Biochemist: The surface this antibody Fv covers is a set of strands and neighbouring loops, where hydrophobic side chains lie among charged ones. It belongs to an archaeal translation initiation factor 5A-like N-terminal domain-containing protein.

The target sequence is: MKKSAKEIKKDDEILVAGKKCKVLGIEISDIGKHGKSKVRLELLTPENEKLVIIRPDDYPFEVV

The starting Fv is: VH: EVQLVQSGAEVKKPGESLKISCKGSGYDFTDSWIGWVRQMPGKGLEWMGMIFPHNSLTSYSPSFQGQVTISADKSITTAYLQWSSLKASDTAMYYCARDVFDEYGPYFGPWGQGTLVTVSS VL: DIVMTQTPLSSPVTLGQPASISCRSSQSLLFDDDFASLSWLQQRPGQPPRLLIYKTDIRLSGVPDRFSGSGAGTDFTLKISRVEAEDVGVYYCMQRLFLPYTFGGGTKVEIK

In silico complex, binder last:
Amino acid sequence: MKKSAKEIKKDDEILVAGKKCKVLGIEISDIGKHGKSKVRLELLTPENEKLVIIRPDDYPFEVV
Amino acid sequence: EVQLVQSGAEVKKPGESLKISCKGSGYDFTDSWIGWVRQMPGKGLEWMGMIFPHNSLTSYSPSFQGQVTISADKSITTAYLQWSSLKASDTAMYYCARDVFDEYGPYFGPWGQGTLVTVSS
Amino acid sequence: DIVMTQTPLSSPVTLGQPASISCRSSQSLLFDDDFASLSWLQQRPGQPPRLLIYKTDIRLSGVPDRFSGSGAGTDFTLKISRVEAEDVGVYYCMQRLFLPYTFGGGTKVEIK
């Protein structure tokens, strides 16, 4: 199923670059009432490495 | 113009506390991360950690977790790096840098001028 | 932690000649292309680091076009097409994908 970046929660599992990653943290930037905010995700890869991605708040992720 | 202005050089003895500052201007301070970077004398750069001033969320490098405290006071657009008990091995230049919270960058663009911390008996 | 290995450690270059600096990461930095990228910093003697290039090949505004970045995956290169006296300093690559963020060990560019 798909969720937008702003709908992602801690502990969700999402596909990123073909890898099932666990969401360790999420931060949302508030750029303004009429602007598009950004979502910072801290992810744990299957290789047990932490990585960071930033996406627009409406960016679609596949939740597994 | 985006600027990061750091507090002045410090000469300290082992065991003393210290809090150095990084004041941001020319942008919305609460919408970017501020990172701290150590450069030991004659050595390269080491990422220490960063703070999101909006909510004071911090992220530390494992090498610095428990060794320093990173904080911010958004009412005066200032980030801080703090030691409770300095060691001689803390002698270094310390930089702050802005890490833009968006997908386009630039990342780690503006840097502060650095704060030299000297810890000696 | 991701290890960033720079070569050479020192690059003495004749004025006006090219310089090429390699950075190799211990893990691929290719992750959903849009945001998994490498930065290059310049530190002139006695100065703070200064961003030159981000996202592998995007020059920061005000950086001369003699600087160019390239690479993908684990292998990245900074090129200076014609070294000028003001280019003397230490150059660092930096990855900003994996936590903790890590820098290469630096490459000193100097005029011989």

How should I read the results?

Structural biologist: All the structures and binding effects are computed, not measured. Numbering runs sequentially along each chain, without an antibody scheme. Each design is compared with the working design, the best so far.

Biochemist: What about light-chain Q27H, F35W and L97Y?

Structural biologist: In CDR-L1, Q27 grazes target E49, and F35 grazes target I54 and R55. L97, in CDR-L3, rests on target L51 and shares a backbone hydrogen bond with V52. Predicted binding is greatly reduced. No reliable pose emerges, and the three effects cannot be separated.

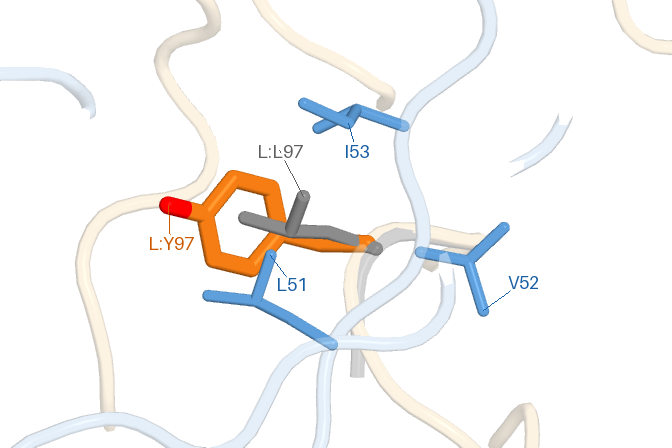
Light-chain L97Y is overlaid on the earlier pose near target L51, V52 and I53, with the old side chain gray, the new orange and the target blue. Throughout, dashed lines are the polar contacts of just the one model drawn; only those that persist from model to model count as bonds in the text.

Biochemist: And heavy-chain L57M and D102I with light-chain F35E?

Structural biologist: Heavy-chain L57 contacts target E27 and heavy-chain D102 contacts target K38, while light-chain F35 is peripheral. This scores far below the working design. Its placement is too uncertain to explain why.

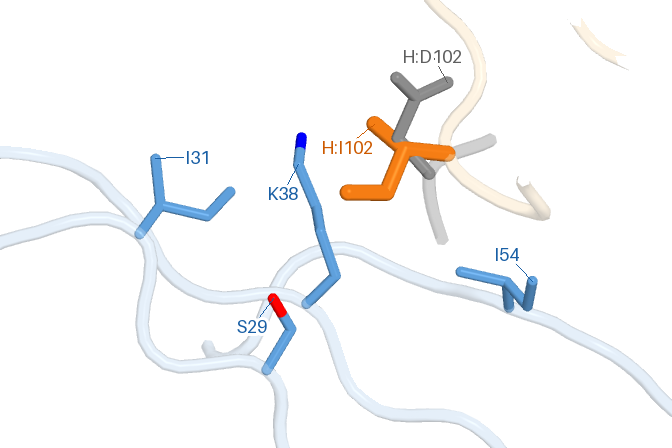
Heavy-chain D102I is overlaid on the earlier pose near target S29 and K38.

Biochemist: What does light-chain L97Y do alone?

Structural biologist: It replaces the leucine against target L51 and V52, and is predicted to be harmful. There is no dependable pose, but tyrosine may be too bulky where the two backbones pair.

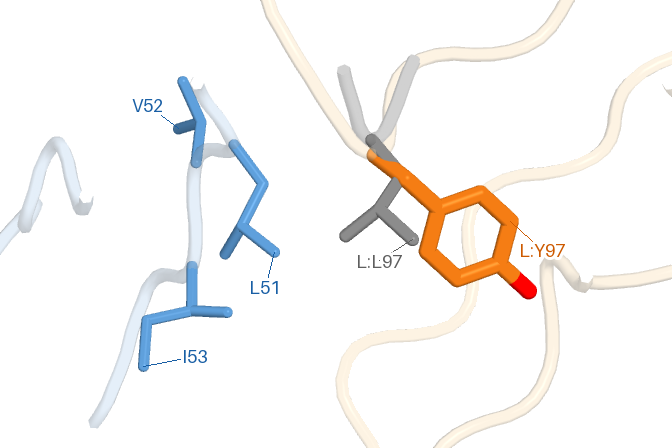
Light-chain L97Y is overlaid on the earlier pose beside target L51 and V52.

Biochemist: How about light-chain D32A, F35I and F98L?

Structural biologist: Near the lightly engaged F35, D32 forms a salt bridge with target R55 and a hydrogen bond with Y59. Light-chain F98 lies against target E49 and L51. The combination is expected to reduce affinity sharply. Losing the charge pair or aromatic surface could matter, though no clear pose supports either.

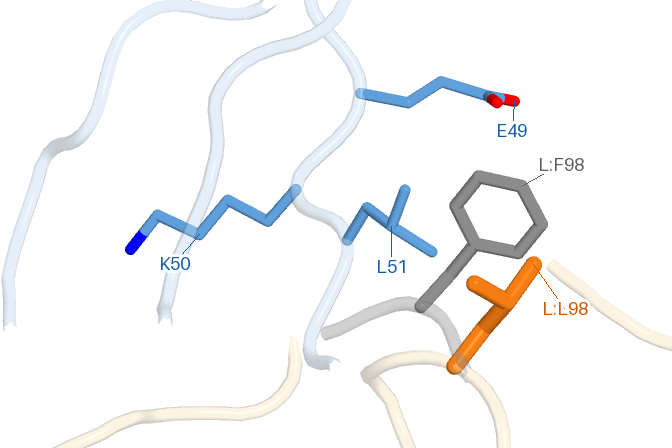
Light-chain F98L is shown with target E49, K50 and L51.

Biochemist: And heavy-chain F52Y with light-chain F31L and Y101F?

Structural biologist: Light-chain F31 covers the target's hydrophobic patch of V16, A17, L51 and I53. Heavy-chain F52 skims target E27 and I28, and light-chain Y101 skims R40 and V52. Predicted binding is weaker. The pose is unresolved, but leucine may cover that patch less well.

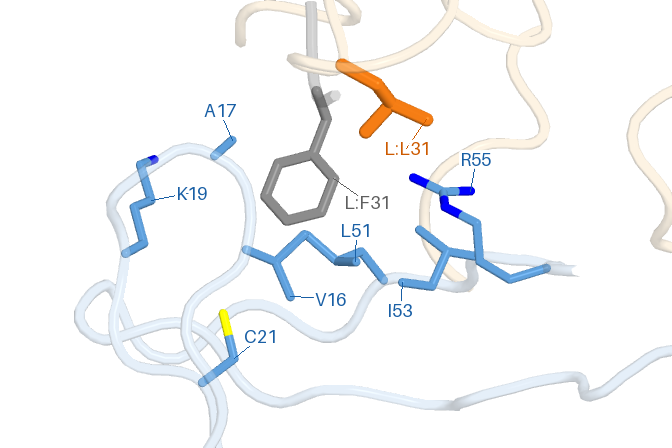
Light-chain F31L is overlaid on the earlier pose among target V16, A17, L51 and I53.

Biochemist: What about heavy-chain F101L with light-chain F35M and F98E?

Structural biologist: Heavy-chain F101, in CDR-H3, spans target E27 to S29, K38 to R40, and I54. Light-chain F35 is marginal, and F98 meets target E49 and L51. Predicted binding is much weaker. Without a trustworthy pose, I can only suspect lost ring packing, or repulsion between the new glutamate and target E49.

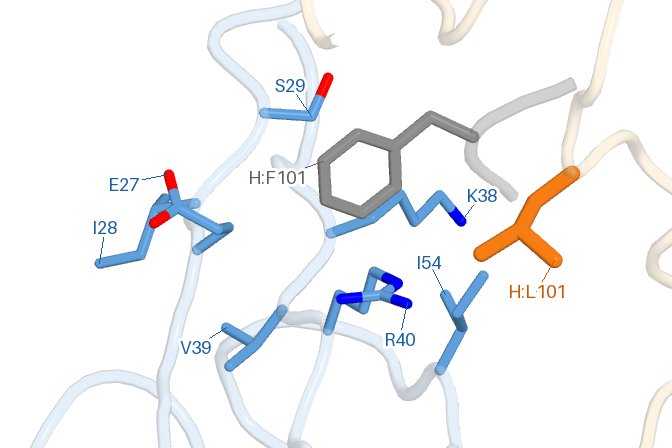
Heavy-chain F101L is overlaid on the earlier pose near target E27, K38, R40 and I54.

Biochemist: And heavy-chain H54K and D102N with light-chain F35I?

Structural biologist: Heavy-chain H54, in CDR-H2, has no consistent contact, D102 leans on target K38, and light-chain F35 grazes target I54 and R55. Predicted binding is greatly improved, and this becomes the working design.

Heavy-chain K54 hydrogen-bonds to the target's I28 backbone, heavy-chain N102 brushes target S29 and K38, and light-chain I35 makes no lasting contact. Heavy-chain D31 now engages target S29 and the D30 backbone, while heavy-chain N55 loses its hydrogen bond to target E27. A better grip on this stretch of backbone may explain the gain, but no mutation can be credited alone.

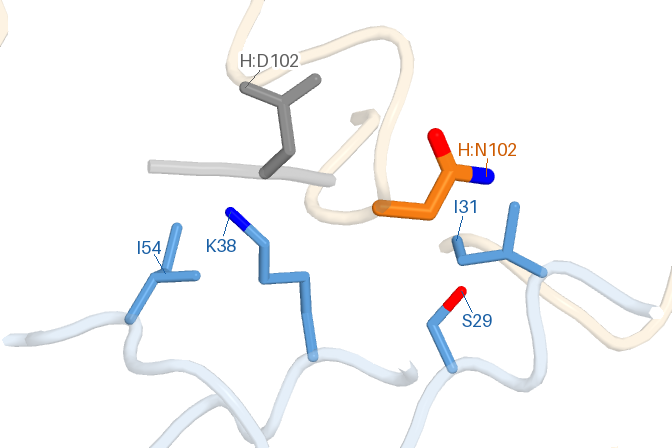
Heavy-chain D102N is shown with target S29, I31, K38 and I54.

Biochemist: What does light-chain D32F do?

Structural biologist: The aspartate now touches target V16 and A17, bonds to the A17 backbone and pairs with R55. The mutation is expected to reduce affinity. Phenylalanine spreads further, onto target I53, Y59 and F61, but light-chain L97 loses target L51. Extra packing apparently fails to repay the lost polar bonds.

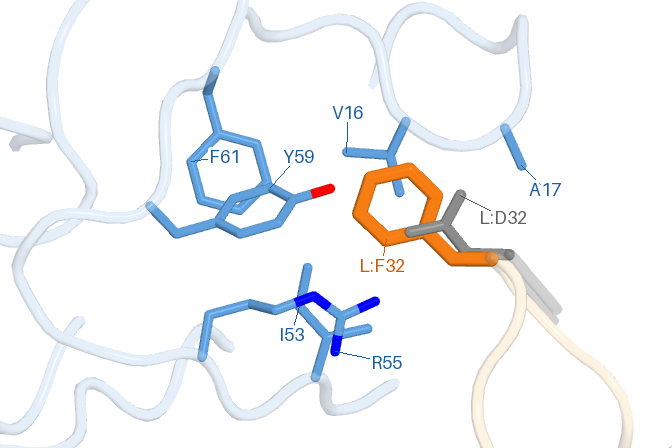
Light-chain D32F is shown with target A17, R55, Y59 and F61.

Biochemist: How about heavy-chain D31T, F52M and N102S?

Structural biologist: D31, in CDR-H1, hydrogen-bonds to target S29 and the D30 backbone. F52 rests on target E27, and N102 brushes target S29 and K38. This scores below the working design. Methionine and serine keep similar contacts, while threonine touches target D30 without those hydrogen bonds. Which change is responsible is unclear.

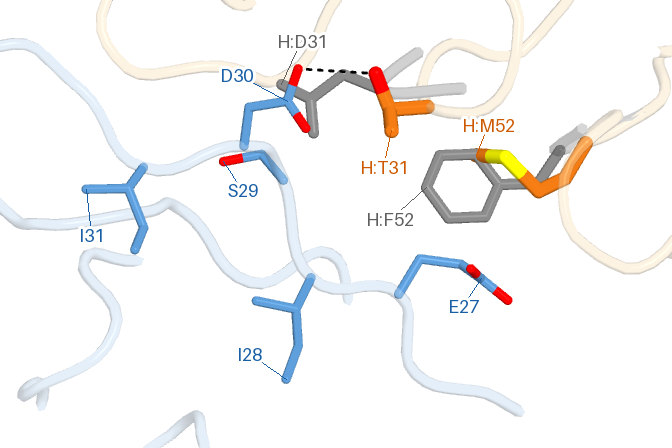
Heavy-chain D31T and F52M are shown with target E27, S29 and D30.

Biochemist: And heavy-chain L57D?

Structural biologist: This CDR-H2 leucine now only just reaches target E27. Predicted binding is stronger, so the mutation joins the working design. The aspartate sits against E27 despite their like charges, which hardly explains a gain. Heavy-chain D31 also picks up target I31, so the benefit may be indirect.

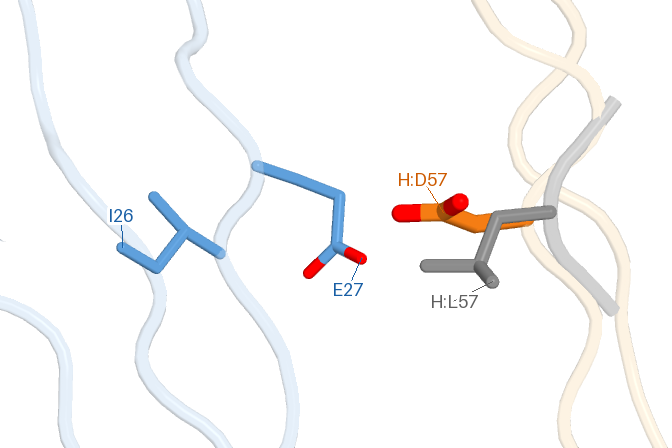
Heavy-chain L57D is shown with target I26 and E27.

Biochemist: What about heavy-chain D31S?

Structural biologist: The aspartate hydrogen-bonds to target S29 and the backbone of D30 and I31, close to D30's negative charge. Predicted binding is essentially unchanged, and the working design stays. Serine touches target D30 and heavy-chain N102 gains a hydrogen bond to it, while heavy-chain K54 loses its bond to target I28 and its salt bridge with D30. The new bond and relieved repulsion may offset the losses.

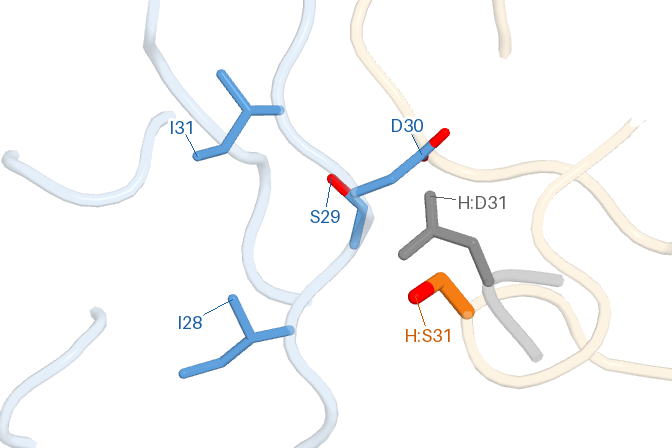
Heavy-chain D31S is shown with target S29, D30 and I31.

Biochemist: And heavy-chain N102Y and E103I with light-chain F98Q?

Structural biologist: Heavy-chain N102 contacts target I31, and E103 lies along target G32 and K33, bonding to the latter's backbone. Light-chain F98 covers target E49 and L51. Together these are predicted to be very harmful. No pose is convincing. Each design replacing light-chain F98 has fared badly, suggesting its ring matters, but always alongside other mutations.

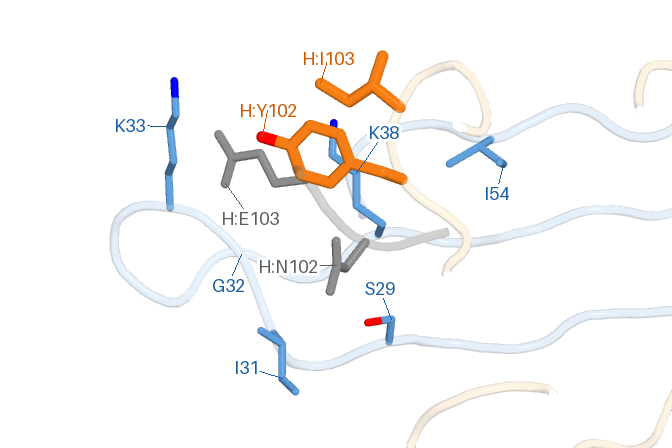
Heavy-chain E103I and N102Y are overlaid on the earlier pose near target I31, G32 and K33.

Biochemist: What does heavy-chain E103R do?

Structural biologist: It reverses the charge beside target G32 and K33, and is predicted to be harmless, though it is not kept. Arginine settles against target I31 instead, so this loop seems not to require an acidic partner.

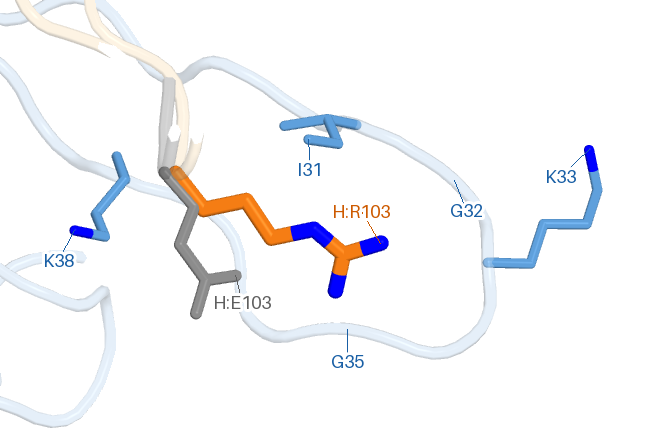
Heavy-chain E103R is shown with target I31, G32 and K33.

Biochemist: And light-chain D34Y?

Structural biologist: This CDR-L1 aspartate forms a salt bridge with target R55. The design scores about level with the working design, which stays. Tyrosine lies over target I53, I54 and R55, while light-chain D33 takes over the salt bridge, probably compensating.

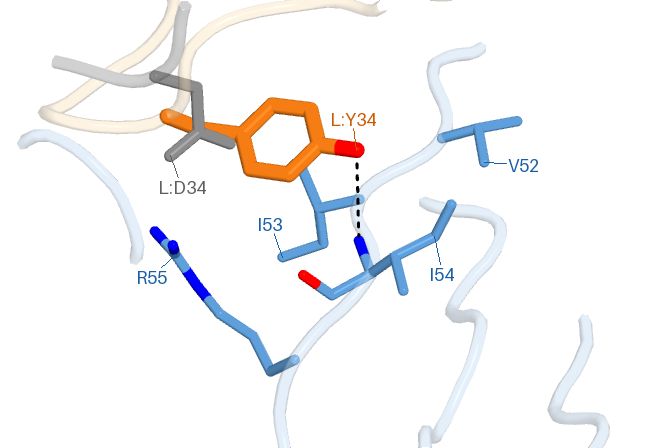
Light-chain D34Y is shown with target I53, I54 and R55.

Biochemist: How about heavy-chain F101V with light-chain F31L and D34G?

Structural biologist: Heavy-chain F101 spans target E27 to S29, K38, R40 and I54. Light-chain F31 covers the hydrophobic patch, and D34 pairs with target R55. Predicted binding is sharply reduced. Valine packs against only target K38 and I54, with a backbone hydrogen bond to S29, and leucine retains only I53. Glycine loses contact, though light-chain D33 again takes up target R55. The shrunken packing is the likeliest cause.

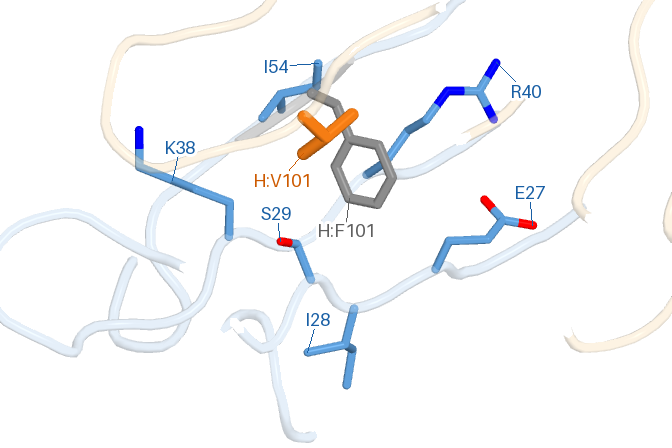
Heavy-chain F101V is shown with target S29, K38 and I54.

Biochemist: And heavy-chain W33Y and F101E with light-chain F31I?

Structural biologist: Heavy-chain W33 lies against target E27 and R40, and the two phenylalanines cover the surfaces just described. This scores far below the working design. The pose is uncertain, but shrinking or removing these rings plausibly costs packing on both chains.

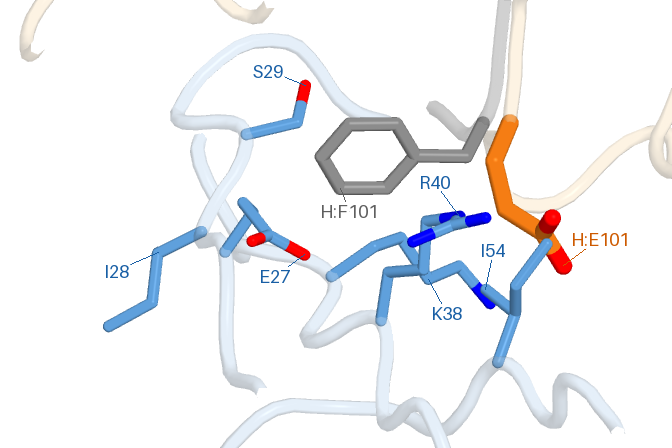
Heavy-chain F101E is overlaid on the earlier pose near target E27, K38 and R40.

Biochemist: What about light-chain D34Q?

Structural biologist: It removes the charge paired with target R55. Predicted binding is about the same, and the mutation is not carried forward. Glutamine hydrogen-bonds to target R55 and the backbone of V52 and I54, which may substitute for the salt bridge.

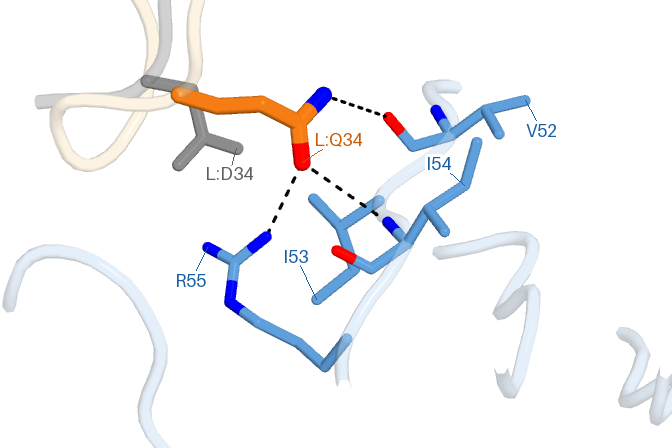
Light-chain D34Q is shown with target V52, I54 and R55.

Biochemist: Which design comes out best overall?

Structural biologist: The one with heavy-chain H54K, L57D and D102N and light-chain F35I, whose predicted binding is far stronger than the starting design's.

Its sequence is: VH: EVQLVQSGAEVKKPGESLKISCKGSGYDFTDSWIGWVRQMPGKGLEWMGMIFPKNSDTSYSPSFQGQVTISADKSITTAYLQWSSLKASDTAMYYCARDVFNEYGPYFGPWGQGTLVTVSS VL: DIVMTQTPLSSPVTLGQPASISCRSSQSLLFDDDIASLSWLQQRPGQPPRLLIYKTDIRLSGVPDRFSGSGAGTDFTLKISRVEAEDVGVYYCMQRLFLPYTFGGGTKVEIK

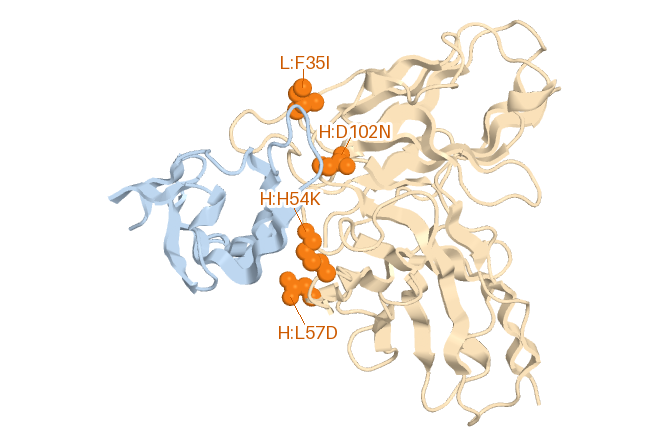
The final complex shows the target pale blue and the binder pale orange, with side chains that differ from the start as orange spheres.

Biochemist: So what does this target want from a binder?

Structural biologist: The predictions favor broad aromatic packing: heavy-chain W33 and F101 around target E27 and R40, and light-chain F31 and F98 around target L51, although that evidence comes from combined mutations. Light-chain L97 and L99 pair with the backbone of target V52 and K50, and an acidic light-chain D32 suits target R55.

They also favor heavy-chain K54, reaching target I28 and D30, as a set with heavy-chain N102 and light-chain I35, plus aspartate over leucine at heavy-chain 57. Heavy-chain 31 tolerates serine, heavy-chain 103 arginine, and light-chain 34 tyrosine or glutamine. The predictions argue against shrinking those four aromatics, putting tyrosine at light-chain 97, or trading the polar bonds of light-chain D32 for hydrophobic bulk.